# Mutating a minibinder against a Methanosarcina cell surface protein

The binder covered a stretch of β-sheet on a Methanosarcina cell surface protein, along with a neighbouring loop and the start of a helix. All structures and binding outcomes described here were computed, and none was measured experimentally.

Target sequence: MGSSVQQSTAPASVDKVSTTAVKNGIATAYWLELQAYPSTNTRALWLNVDNDWRYLSKPSSNIETSVQNAFANPDVFQVKVWYSGQKIVGLVVMTK

Starting binder, 70 residues: QKFKLDKNTYKINLIEEDYNNHLIATPIGDNVYLKDVETGDIYVISKKDFVEFIEDGDYLLFLKKLKKVN

The predicted pose of the binder on its target:
Amino acid sequence: MGSSVQQSTAPASVDKVSTTAVKNGIATAYWLELQAYPSTNTRALWLNVDNDWRYLSKPSSNIETSVQNAFANPDVFQVKVWYSGQKIVGLVVMTK
Amino acid sequence: QKFKLDKNTYKINLIEEDYNNHLIATPIGDNVYLKDVETGDIYVISKKDFVEFIEDGDYLLFLKKLKKVN
Repeated sequence: MGSSVQQSTAPASVDKVSTTAVKNGIATAYWLELQAYPSTNTRALWLNVDNDWRYLSKPSSNIETSVQNAFANPDVFQVKVWYSGQKIVGLVVMTK
Repeated sequence: QKFKLDKNTYKINLIEEDYNNHLIATPIGDNVYLKDVETGDIYVISKKDFVEFIEDGDYLLFLKKLKKVN
């Protein structure tokens, strides 16, 4: 019995993402920014997709680990990336 | 390069500047269940719609098709 059905399933900021510019591709390389004190810059994960670097601000540690593991095992895993310009709007780490 | 859906967990990050959330996908039957690891929310989408998303689908359409189940 689905007595607690909720309609709000998407993040509130979904309407701000440009749908006309969203593309996807397979990442061929990654780069993790590390910032030493006293840097005020936030960490970013960069993924090379369609011959350009696309970034994800404030990646979770789980995403960092999954991406690192995927690139350590490229015969097994791939990273598919949805992006708008240089900004990553979604990614999936999946098997081949 | 056809996508093959299996038991493997897939990690999907819902990208907002203030979010650090991501979904782990588990295919069960004709559906894929996606758990948000930050909130514990669980979403469902049909396998057909999930595969269409993965193969070349619209990210926002994917988000609109997710239905919360908990």

Each round mutated the current lead, the best binder so far, and mutations were carried forward only when they improved on it.

## Round 1: p.Lys11Asn, p.Glu55Trp, p.Tyr59Phe

Binder Lys11 had hydrogen-bonded to target Ser66 and Val93, and Glu55's backbone to target Lys80. Tyr59 had rested against target Trp82, Val89 and Gly90, also bonding to Val89's backbone. This variant was predicted to bind more weakly than the starting design. It could not be placed reliably, leaving the cause unclear, although phenylalanine lacks tyrosine's hydrogen-bonding hydroxyl.

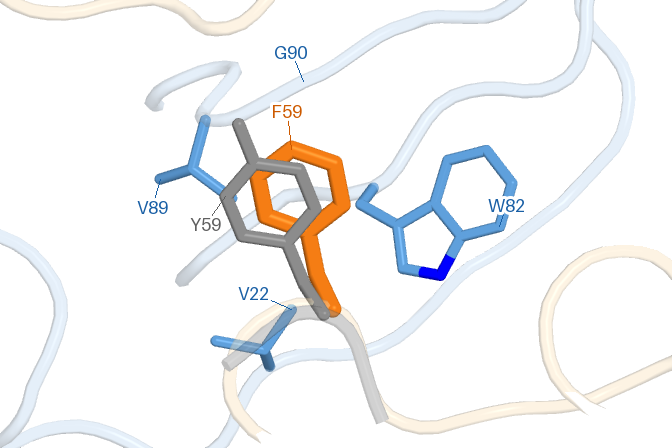
Binder p.Tyr59Phe is shown with target Trp82, Val89 and Gly90 (old side chain gray, new orange, target blue). These views use one predicted model apiece and draw its polar contacts as dashes; only those that persist from model to model count as bonds in the text.

## Round 2: p.Asn13His, p.Tyr19Val, p.Asn20Ile, p.Val37Leu

Binder Asn13 had contacted target Ile63 and Leu91, and Tyr19 target Pro11, while Asn20 and Val37 only grazed the surface. With these mutations, the modelled binder engaged the target about as well as the current lead. In a shifted pose, His13 added target Asn62 and Ser66, and Ile20 reached target Ile63. Losses, including binder Glu17's salt bridge to target Lys87, perhaps cancelled these gains.

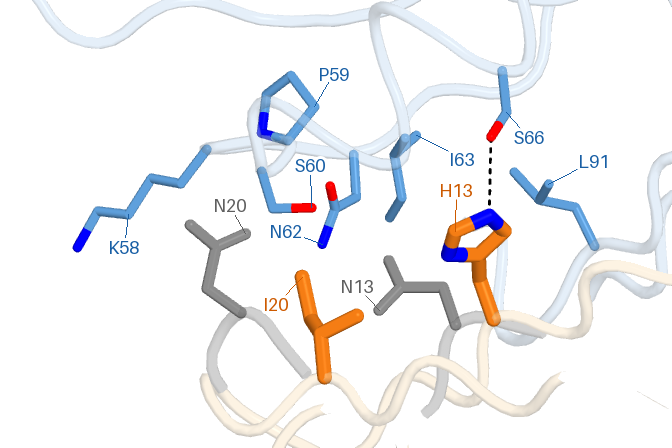
Binder p.Asn13His and p.Asn20Ile appear with target Asn62, Ile63, Ser66 and Leu91.

## Round 3: p.Phe3Leu, p.Tyr10Ile, p.Asn20His, p.Tyr43Thr

Binder Phe3 and Tyr10 had leaned on target Met94, while Asn20 and Tyr43 made marginal contact. The predicted effect on binding was unfavorable. No dependable pose emerged, so blaming the lost rings around Met94 remained a guess.

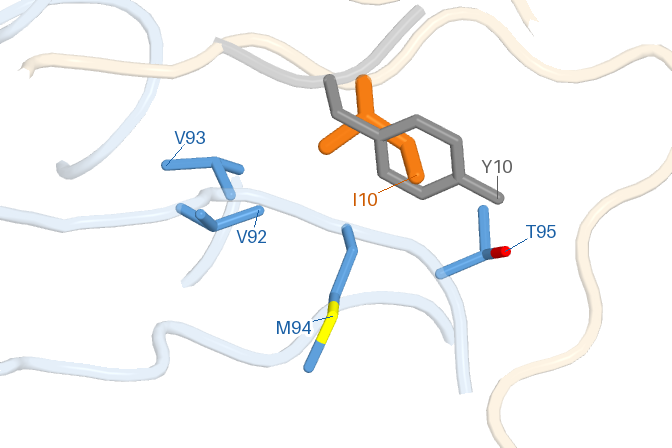
Binder p.Tyr10Ile is overlaid on the earlier pose beside target Val92 and Met94.

## Round 4: p.Ile12Val, p.Asn20Gln, p.Glu38Asp, p.Glu55Tyr

Binder Ile12 had touched target Val92, and Asn20, on the second strand, had skimmed the target's Lys58–Ser60 loop. Glu38 lacked a steady partner, and Glu55's backbone bonded to target Lys80. The variant was predicted to be a far stronger binder and became the current lead.

Gln20 hydrogen-bonded to target Lys58 and Ser60 and met Ile63, suggesting that an extra methylene brought its amide within reach. Val12 kept its contact, Asp38 stayed free and Tyr55 merely brushed Lys80. Binder Thr9 also gained backbone bonds to target Thr95. No single mutation could claim the credit.

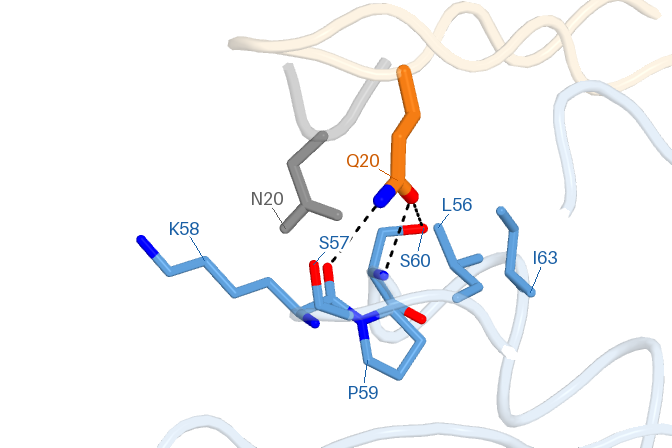
Binder p.Asn20Gln is shown with target Lys58, Ser60 and Ile63.

## Round 5: p.Asn8Ser

Binder Asn8, in the loop before the first strand, had hydrogen-bonded to target Thr95. With serine there, predicted engagement was far worse than the current lead's. Ser8 scarcely reached Thr95 and was probably too short to keep the bond.

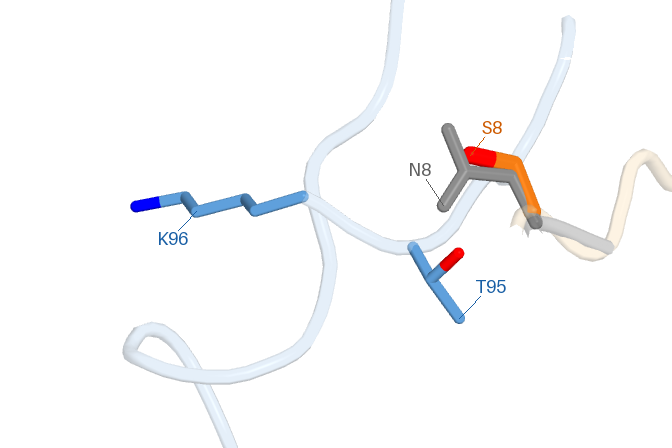
Binder p.Asn8Ser appears beside target Thr95 and Lys96.

## Round 6: p.His22Thr

Binder His22, on the second strand, had bonded to target Ser60 and lain against Asn62 and Ile63. The computed effect was favorable, and the mutation was kept. Thr22 touched only Asn62, but binder Gln20 gained target Leu56 and Pro59, and binder Asp38 bonded to Asn62. The smaller side chain may have let its neighbours settle closer.

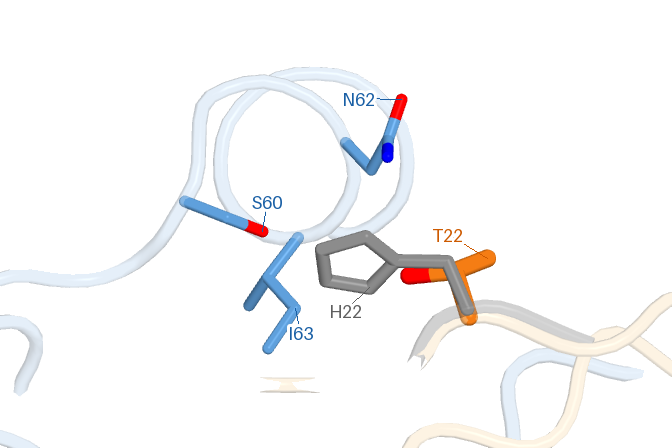
Binder p.His22Thr appears with target Ser60, Asn62 and Ile63, the old binder overlaid on the new pose.

## Round 7: p.Tyr55Arg

Binder Tyr55, in the first helix, had only brushed target Lys80. The arginine variant was a weaker predicted binder than the current lead. Arg55 touched Lys80 just as lightly, so contacts offered no explanation, though like charges might have repelled.

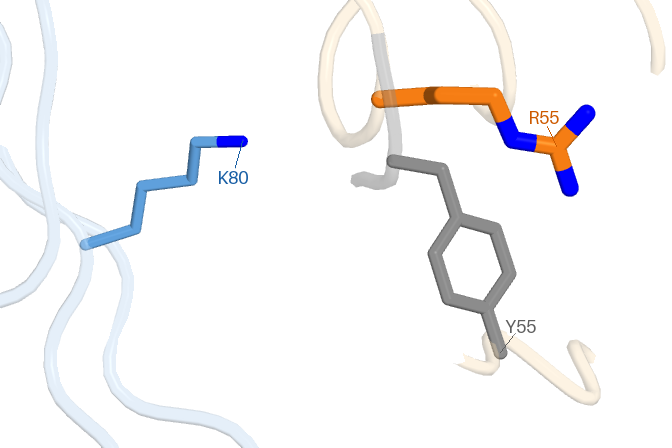
Binder p.Tyr55Arg is shown beside target Lys80.

## Round 8: p.Phe3Tyr, p.Thr9Ile, p.Leu60Asp

Binder Thr9 had made backbone bonds to target Thr95, while Phe3 and Leu60 had no steady contact in the current lead. With these mutations, modelled engagement worsened. Ile9 lost those bonds and grazed target Val93 and Met94, and Tyr3 and Asp60 found no partner. Because backbone bonds need no particular side chain, any of the three could have disturbed them.

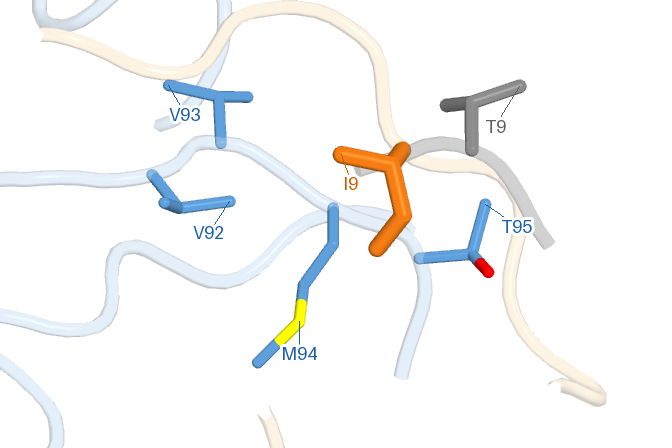
Binder p.Thr9Ile appears with target Val93, Met94 and Thr95.

## Round 9: p.Asn8Leu, p.Val12Ala, p.Glu16Lys, p.Tyr59Trp

Binder Asn8 had bonded to target Thr95, Val12 had touched target Val92, and Tyr59 had covered target Trp82, Val89 and Gly90. Glu16 was unengaged. The predicted effect was strongly unfavorable. Leu8 and neighbouring Thr9 lost their bonds to Thr95, Ala12 hardly reached Val92, and Lys16 stayed free. Trp59 kept its packing but lost the bond to Val89. Several losses probably added up.

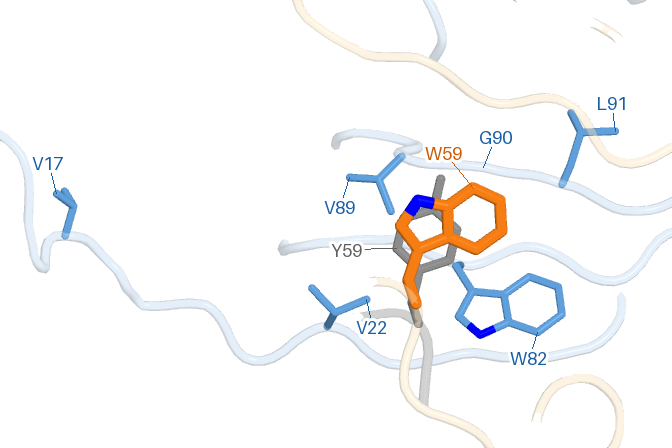
Binder p.Tyr59Trp is shown with target Trp82, Val89 and Gly90.

## Round 10: p.Asn8Tyr, p.Asn13Leu, p.Glu16Gln

Binder Asn8 had bonded to target Thr95, Asn13 had touched target Ile63 and bonded to Leu91, and Glu16 was free. This variant was predicted to bind far more weakly. Tyr8 lay against Thr95 without bonding, binder Thr9's backbone bonds disappeared, and Leu13 retained only its backbone pairing with Leu91. Losing the two asparagine amides plausibly loosened the strand.

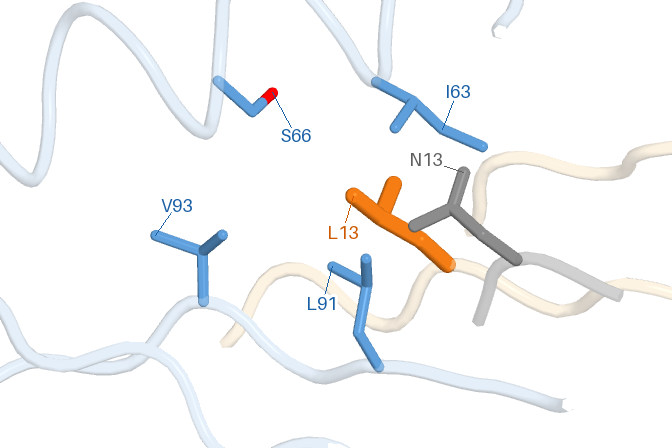
Binder p.Asn13Leu appears with target Ile63 and Leu91.

## Round 11: p.Tyr55Glu

This mutation restored the starting residue where binder Tyr55 had grazed target Lys80. With glutamate back, predicted engagement was far worse. Glu55 regained its backbone bond to Lys80, so local contacts did not explain the drop. The result nevertheless suggested that tyrosine had contributed in round 4.

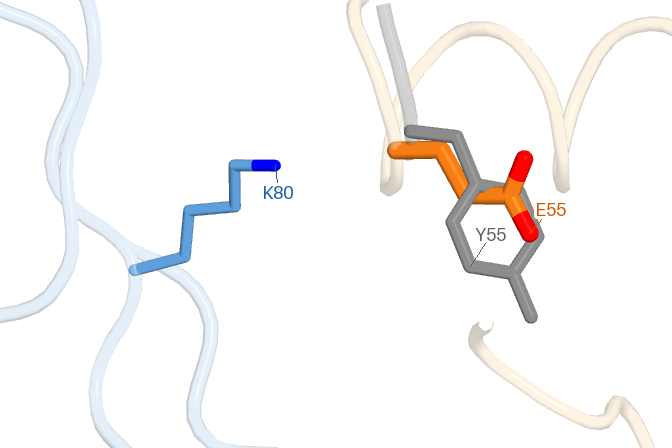
Binder p.Tyr55Glu is shown beside target Lys80.

## Round 12: p.Lys11Leu, p.Ile15Asn, p.Ile54Leu, p.Leu60Ser

Binder Lys11 had paired with target Val93's backbone, and Ile15 had nestled among target Leu56, Ile63, Val89 and Gly90. Ile54 had covered target Val92 and Met94, while Leu60 was free. The computed effect was strongly unfavorable. The pose shifted, bonds to target Val93 and Thr95 vanished, and Asn15 made no lasting contact, whereas Leu54 kept its partners. A polar residue facing a hydrophobic patch was one likely cause.

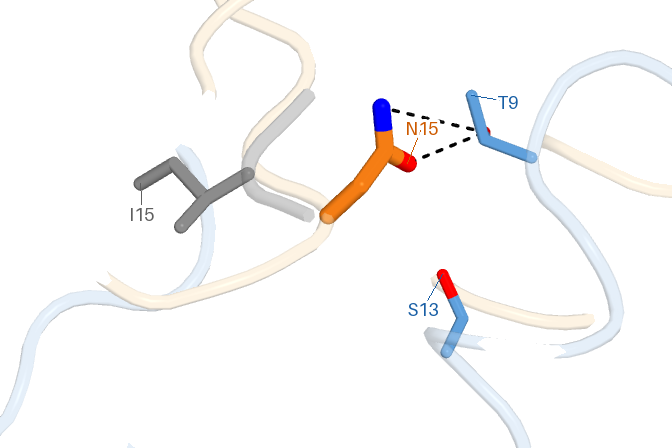
Binder p.Ile15Asn appears with target Thr9 and Ser13, the old binder overlaid on the new pose.

## Round 13: p.Lys11Ile, p.Ile15Trp, p.Phe53Tyr, p.Leu63Ile

Binder Lys11 and Ile15 had held target Val93 and the hydrophobic patch, respectively. Phe53 had touched target Trp82 and Val92, and Leu63 was unengaged. The variant was a far weaker predicted binder. Its placement was too uncertain to interpret, though tryptophan may have been too bulky for the patch.

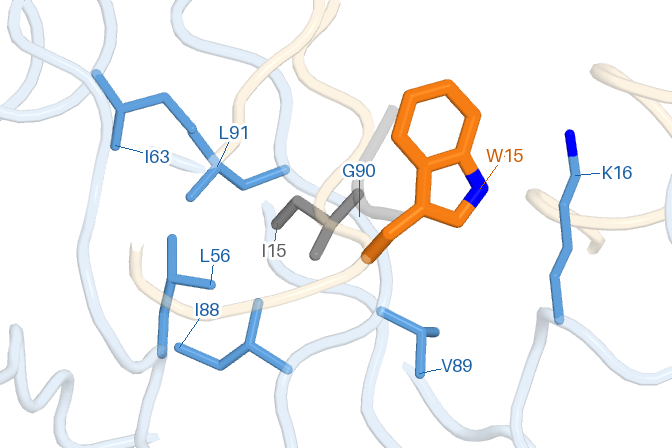
Binder p.Ile15Trp is overlaid on the earlier pose among target Leu56, Ile63 and Val89.

## Round 14: p.Thr9Ile, p.Tyr10Phe, p.Lys11Glu

Binder Thr9 and Lys11 had paired with the backbones of target Thr95 and Val93, while Tyr10 lay on target Val92 and Met94. With these mutations, modelled engagement improved, giving a new current lead. Those contacts all survived, while Ile9 added packing against Thr95 and Glu11 bonded to target Ser66. Either addition might have helped, and isoleucine at position 9, also present in round 8, evidently suited this combination.

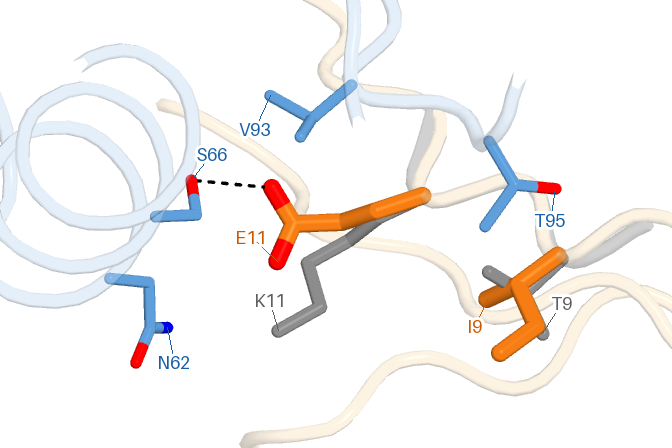
Binder p.Lys11Glu and p.Thr9Ile appear with target Ser66, Val93 and Thr95.

## Round 15: p.Ile54Glu

Binder Ile54, in the first helix, had covered target Val92 and Met94 and bonded through its backbone to Lys80. The predicted effect was strongly unfavorable. Glu54 kept only the backbone bond, and binder Asn8, Ile15 and Gln20 lost hydrogen bonds. A carboxylate probably suited this nonpolar surface poorly.

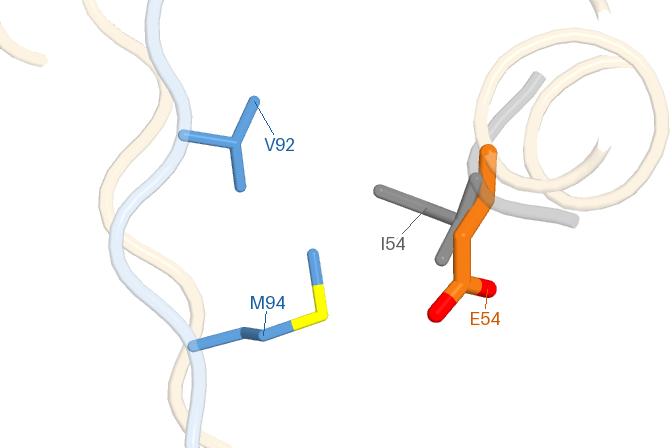
Binder p.Ile54Glu is shown with target Val92 and Met94.

## Round 16: p.Ile15Leu

Binder Ile15 had contacted target Leu56, Ile63, Val89 and Gly90, also pairing with Val89's backbone. The leucine variant was predicted to bind more weakly. Leu15 gained target Ile88 but lost Ile63 and the pairing, suggesting that shape mattered as well as hydrophobicity.

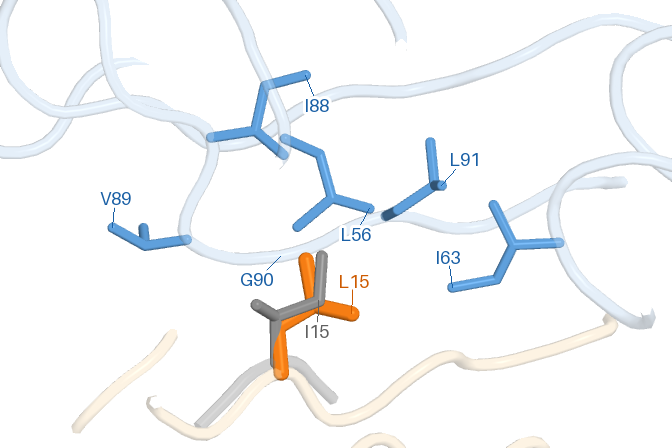
Binder p.Ile15Leu appears among target Leu56, Ile63, Ile88 and Val89.

## The final design and what the target wanted

The best design came from round 14 and was predicted to bind far better than the start. It carried p.Thr9Ile, p.Tyr10Phe, p.Lys11Glu, p.Ile12Val, p.Asn20Gln, p.His22Thr, p.Glu38Asp and p.Glu55Tyr.

Final sequence: QKFKLDKNIFEVNLIEEDYQNTLIATPIGDNVYLKDVDTGDIYVISKKDFVEFIYDGDYLLFLKKLKKVN

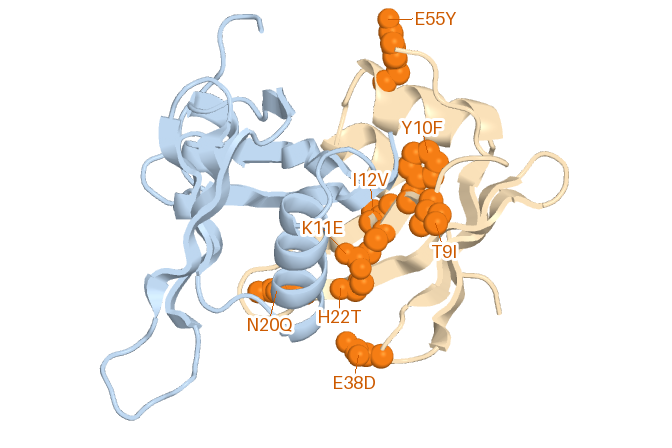
The final complex is shown with the target pale blue, the binder pale orange and changed side chains as orange spheres.

The predictions favored a binder strand paired along target Val89 to Thr95, supported by asparagines at binder positions 8 and 13. They favored nonpolar side chains over the target's hydrophobic surface: binder Phe10, Val12, Phe53 and Ile54 around target Val92, and binder Ile15 against target Leu56 and Ile63. Binder Tyr59 supplied both a ring for target Trp82 and a hydrogen bond to target Val89.

At the target's loop and helix, the preferred binder residues were polar: a long-reaching Gln20 and a small Thr22, accompanied by Glu11 and Asp38. Tyrosine was favored at binder position 55 despite its sparse contacts. Single mutations argued most clearly against shortening Asn8, changing Ile15's branching, or placing glutamate at position 54 or either charge at position 55.